Engineer: The target is a DUF2344 domain-containing protein, with this sequence: MNDIKFPLKVRFYKGNDMRYFSALDLVRVFERALRRTSLPLYFTKGFSPRVKMSFSRALKLGVEGEIEVTFYFTREISADELKGKLSSQLPDGLIMAD

The starting minibinder is: MSLSQEEKFEILFDALIALGPSKFQYLGVIRRLAAEGMEVTVETVEKAFMEYVSRIRKRKNSPKYKIDDKEVEEALEKLKKKVEEINQ

All structures and binding effects discussed here are computed, not measured experimentally.

What does the binder substitution F13I do?

Analyst: It is predicted to bind more weakly. Phe13, in the binder's first helix, rests against target Phe21, Asp25 and Arg28. With isoleucine, no reliable binding pose emerges, suggesting that a branched side chain cannot replace the flat ring.

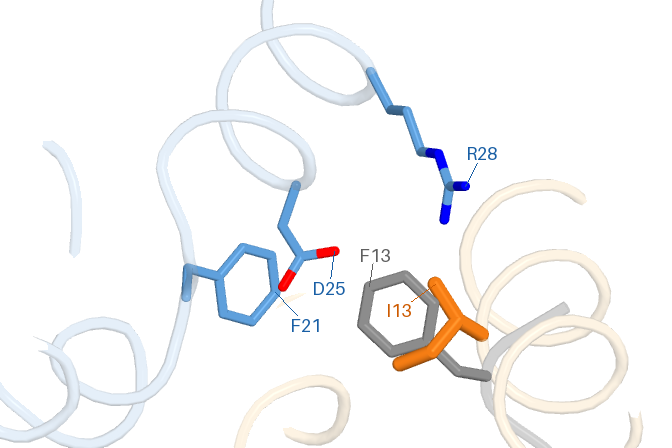
F13I is shown with the old side chain gray, the new one orange, and target Phe21, Asp25 and Arg28 blue. In every panel, a dashed line is a polar contact in that particular model; the discussion ignores those that don't recur across predictions.

Engineer: What about P21Y, in the loop after that helix?

Analyst: It underperforms in silico. Binder Pro21 touches target Arg36, and the tyrosine candidate cannot be placed confidently. Added bulk or lost loop rigidity could be responsible.

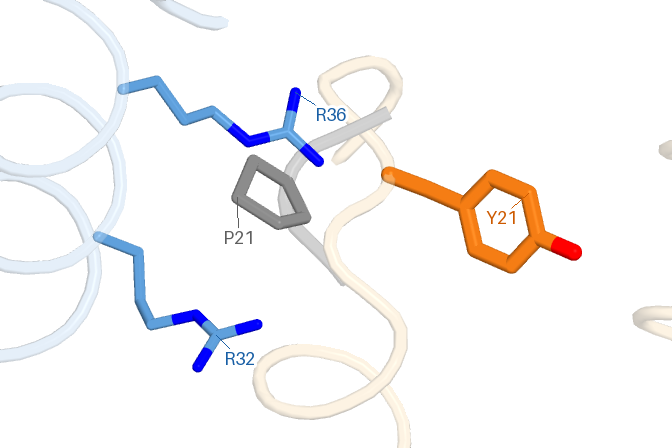
P21Y is shown with target Arg32 and Arg36.

Engineer: And P21Q+A35K?

Analyst: The pair is predicted to be deleterious. Besides replacing the proline, it puts a long, charged side chain where Ala35, in the binder's second helix, meets target Tyr20. The pose becomes uncertain, and either substitution could be the cause.

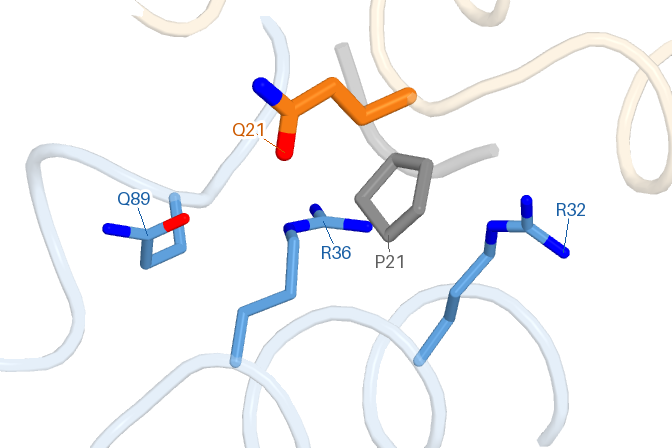
P21Q is shown with target Arg32, Arg36 and Gln89.

Engineer: How does G28A+M38K+A75V fare?

Analyst: It is predicted to bind more tightly and becomes the reference, the design that subsequent candidates build on and are compared with. In the second helix, binder Gly28 only grazes target Asp17, Met18 and Phe21, whereas alanine settles against Asp17. Its methyl group may fill a gap and steady the helix. Binder positions 38 and 75 make no lasting target contact, but their contribution cannot be excluded.

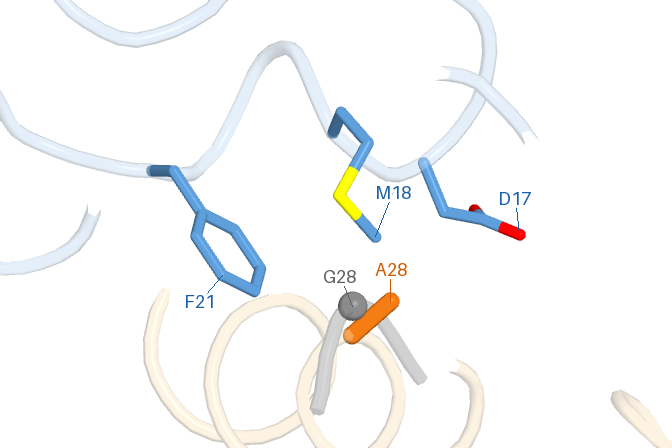
G28A is shown with target Asp17, Met18 and Phe21.

Engineer: What happens with F24W?

Analyst: Predicted binding is much weaker. Binder Phe24, in the second helix, nestles against target Val29, Arg32 and Pro91. Tryptophan yields no dependable pose, perhaps because its double ring is too large for that space.

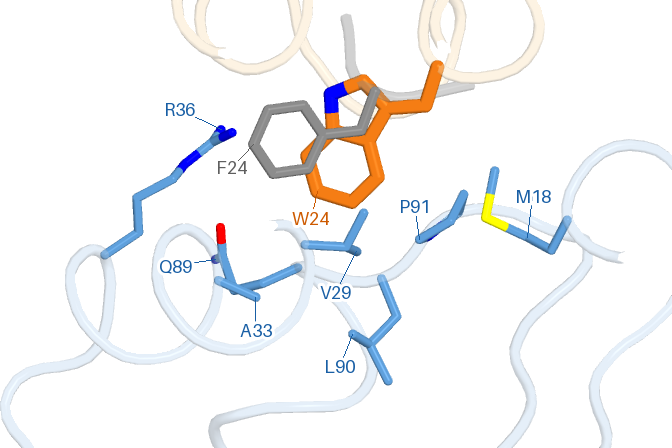
F24W is shown with target residues including Val29, Ala33 and Pro91.

Engineer: And P21A?

Analyst: It underperforms the reference in silico. Binder Pro21 lies against target Arg36 and Gln89, and alanine leaves the placement unresolved. Since a small replacement also does poorly, bulk alone seems unlikely to explain this position's sensitivity.

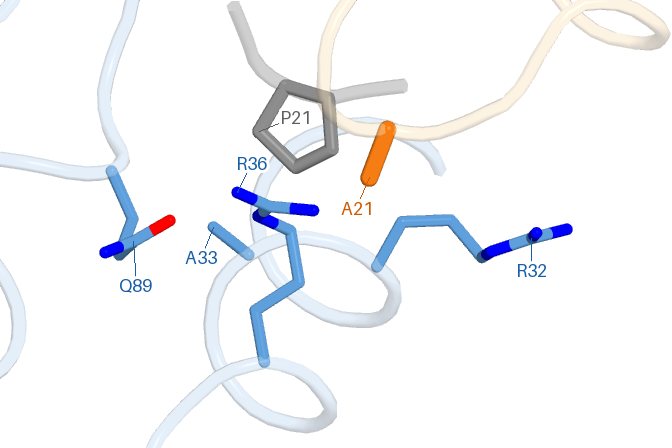
P21A is shown with target Arg32, Ala33, Arg36 and Gln89.

Engineer: What does F13E+R32I+Y65G do?

Analyst: It is predicted to be strongly deleterious, with no trustworthy pose. The binder gives up the Phe13 ring, the Arg32 charge that pairs with target Asp17, and the Tyr65 ring that reaches target Asp92 from a loop. Their individual costs cannot be separated.

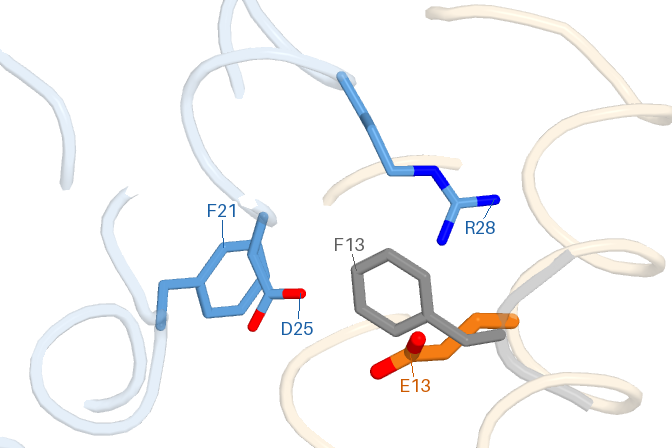
F13E is overlaid on the earlier design's pose, with target Phe21, Asp25 and Arg28.

Engineer: How about D14A?

Analyst: This candidate is predicted to bind more weakly. Asp14, in the binder's first helix, forms a salt bridge with target Arg28. Alanine cannot, and the pose becomes doubtful, so the charge pair appears useful in this reference.

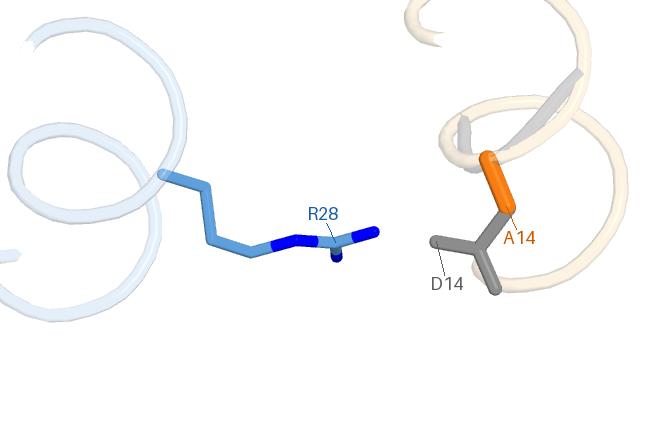
D14A is overlaid on the earlier design's pose, with target Arg28.

Engineer: And P21T+R31H?

Analyst: It underperforms badly in silico and has no reliable placement. Binder Arg31, in the second helix, lies along target Tyr20 and Phe21 and forms a salt bridge with Asp25. Histidine, shorter and mostly uncharged, probably cannot do both jobs, though losing the proline may also hurt.

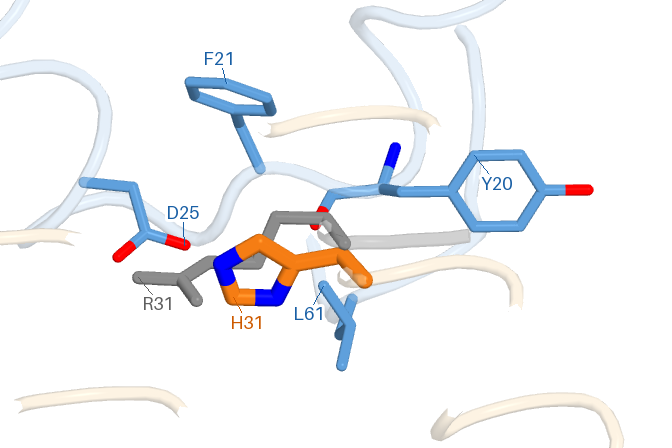
R31H is shown with target Tyr20, Phe21, Asp25 and Leu61.

Engineer: What comes of I17Q+Y65F?

Analyst: It is predicted to bind far more weakly. Binder Ile17, in the first helix, meets target Arg32 through packing and a backbone hydrogen bond, while binder Tyr65 touches target Asp92. One position becomes polar and the other loses a hydroxyl, but without a credible pose the cause stays open.

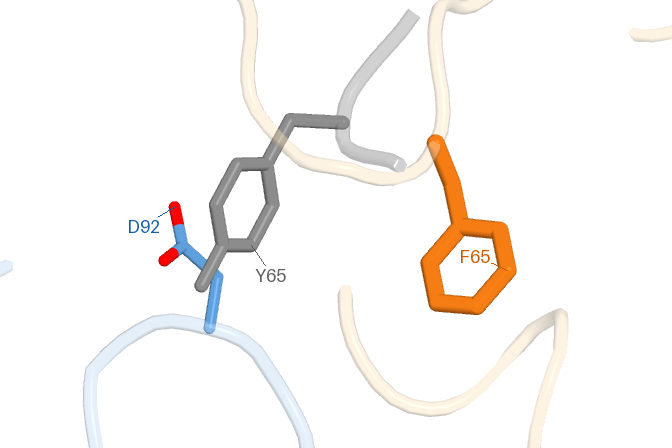
Y65F is shown with target Asp92.

Engineer: What about R31L+R32V?

Analyst: The pair is predicted to be highly deleterious. These binder arginines form salt bridges with target Asp25 and Asp17, respectively, and both touch Tyr20. Hydrophobic replacements leave the complex uncertain, suggesting that this patch needs charge pairing as well as packing.

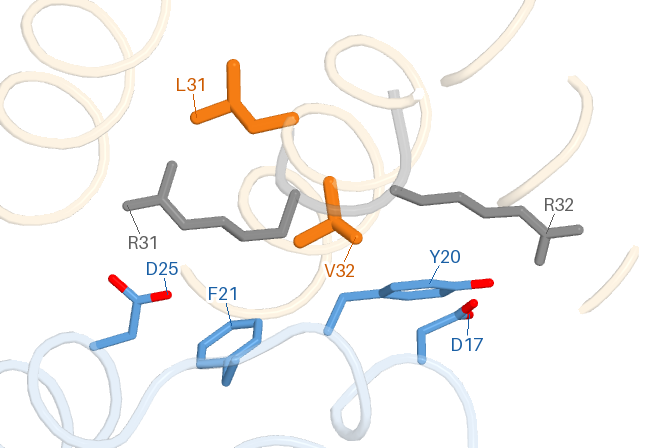
R31L+R32V is overlaid on the earlier design's pose, with target Asp17, Tyr20, Phe21 and Asp25.

Engineer: And F24W+A28S?

Analyst: It underperforms in silico. Tryptophan again enlarges the ring facing target Val29, while serine adds a hydroxyl where binder Ala28 meets target Asp17. The setback is smaller than with F24W alone, but there is no dependable pose to explain why.

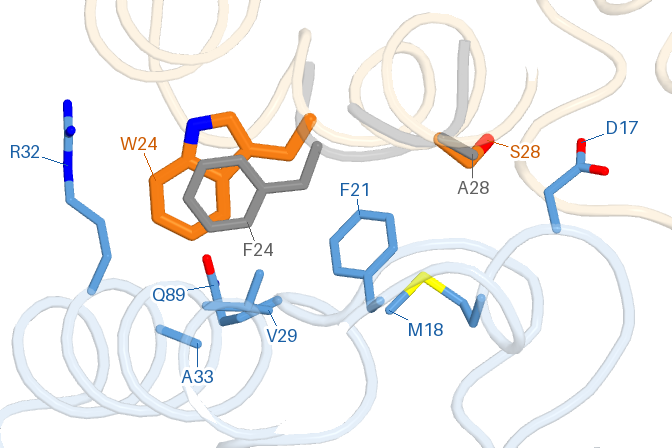
F24W+A28S is shown with target residues including Asp17, Phe21, Val29 and Arg32.

Engineer: How does F13H+A28L+Y52I do?

Analyst: Predicted binding is far weaker, and the placement is unclear. Histidine makes binder position 13 more polar. The other substitutions reshape binder Ala28 and third-helix Tyr52, both of which touch target Asp17. Leucine may crowd that spot, although its effect is not isolated.

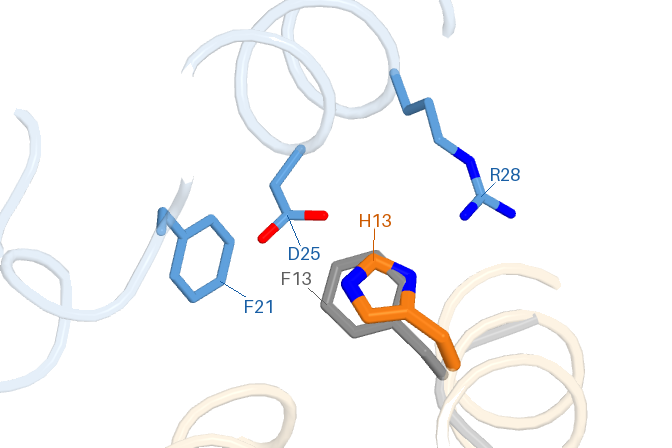
F13H is overlaid on the earlier design's pose, with target Phe21, Asp25 and Arg28.

Engineer: What does F24Y do?

Analyst: It is predicted to be deleterious. Adding just a hydroxyl is enough to unsettle the pose. As with tryptophan, the space by target Val29 and Pro91 seems to disfavor a ring larger or more polar than phenylalanine's.

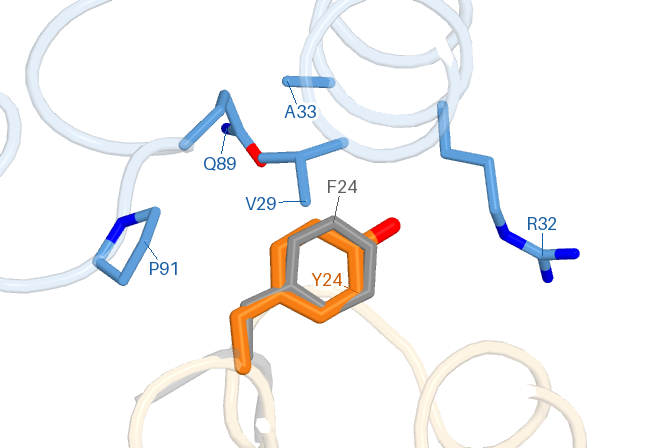
F24Y is shown with target Val29, Arg32, Ala33, Gln89 and Pro91.

Engineer: And P21A+V29K?

Analyst: It outperforms in silico and becomes the reference. Binder Val29, in the second helix, has no persistent target contact, but lysine there forms a salt bridge with target Asp17. Ala21 gives up the proline's contacts. Because P21A alone is unfavorable, the lysine probably drives the gain.

The interface also shifts. Binder Phe24 gains packing against target Phe21 and Arg28, and binder Gln25 gains a hydrogen bond to the backbone of target Asp92. Meanwhile, target Arg28 loses its contact with binder Phe13 and its salt bridges with Glu10 and Asp14, so those appear dispensable in this arrangement.

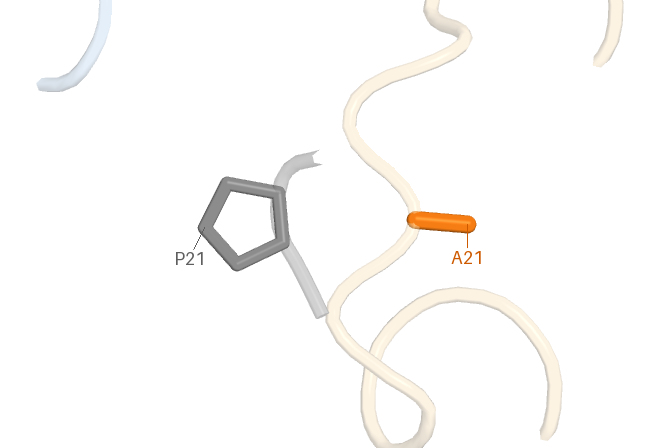
P21A is shown with the old binder overlaid on the new pose and no target residue close enough to draw.

Engineer: What about Q25N?

Analyst: It is predicted to bind more tightly and is carried forward as the reference. At this second-helix position, both amides touch target Pro91 and Asp92 and hydrogen-bond to the Asp92 backbone. The unchanged contacts do not explain the gain, though a shorter side chain may lose less freedom on binding.

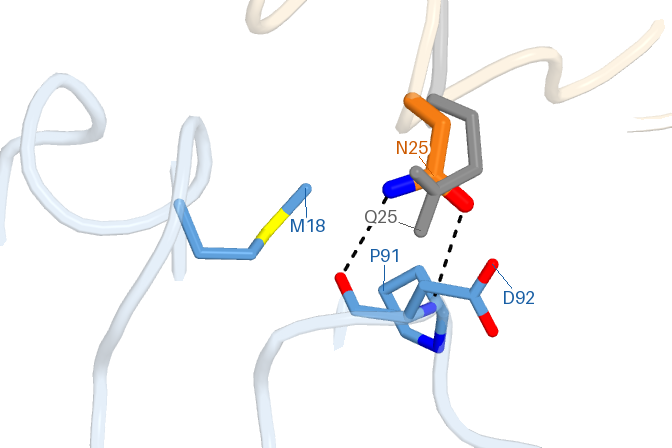
Q25N is shown with target Met18, Pro91 and Asp92.

Engineer: How does I17E+G20P fare?

Analyst: It underperforms by a wide margin in silico. Binder Ile17 now only brushes target Arg28, and glutamate makes fuller contact there, but binder Ser22 stops packing against target Arg32. Binder position 20 has no stable target contact either way. Proline might distort that loop, although glutamate could share the blame.

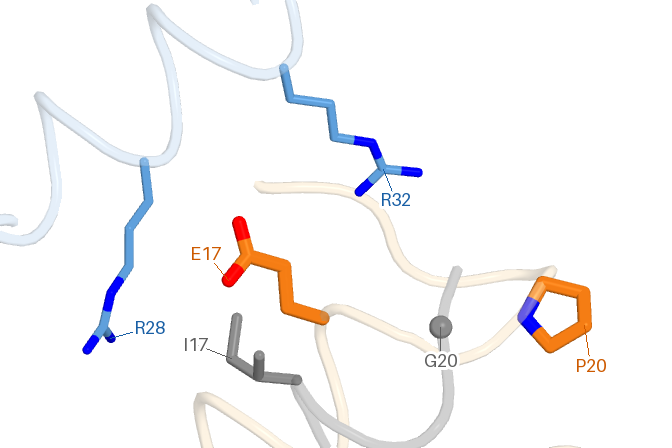
I17E+G20P is shown with target Arg28 and Arg32.

Engineer: And E6D+A18S+I56V?

Analyst: It is predicted to be neutral, so the reference stays. These positions, in the binder's first and third helices, make no sustained target contact before or after. Binder Ile17 gains packing against target Arg28, while binder Ser22 loses its packing and hydrogen bond with target Arg32, suggesting that this loop contact is not essential.

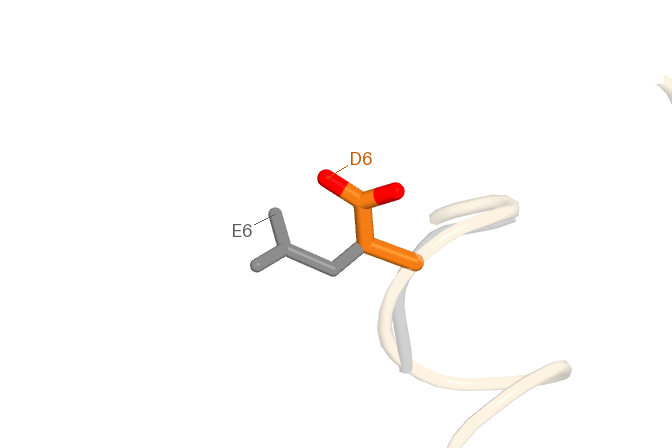
E6D is shown with no target residue close enough to draw.

Engineer: Which design is best overall?

Analyst: The one carrying P21A+Q25N+G28A+V29K+M38K+A75V. It is predicted to bind much more tightly than the starting design, and its interface is modelled with confidence.

Its sequence is: MSLSQEEKFEILFDALIALGASKFNYLAKIRRLAAEGKEVTVETVEKAFMEYVSRIRKRKNSPKYKIDDKEVEEVLEKLKKKVEEINQ

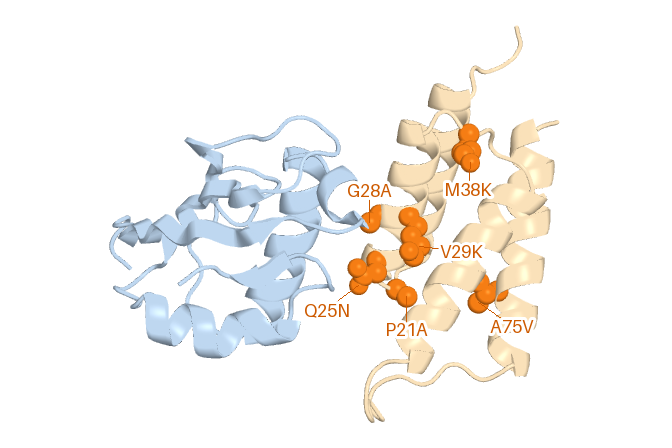
The final complex is shown with the target pale blue, the binder pale orange, and side chains that differ from the start as orange spheres.

Engineer: What does this target want from a binder?

Analyst: The predictions favor a hydrophobic center bordered by positive charges, mostly on the binder's second helix. Binder Phe13, Phe24, Leu27 and Ala28 gather around target Phe21, with Phe24 also reaching target Val29 and Pro91. Phenylalanine is preferred at binder positions 13 and 24, and alanine appears to suit 28 and 35.

Around that center, binder Lys29 and Arg32 pair with target Asp17, binder Arg31 with target Asp25, and binder Arg55 and Arg59 with target Asp92. A short amide, asparagine, is favored at binder position 25, facing the backbone of target Asp92.

The predictions argue against enlarging the binder's Phe24, replacing its Phe13, or trading its Arg31 and Arg32 for hydrophobic residues. Replacing binder Pro21 or losing the salt bridge from Asp14 also looks costly unless new contacts compensate, as they appear to with Lys29.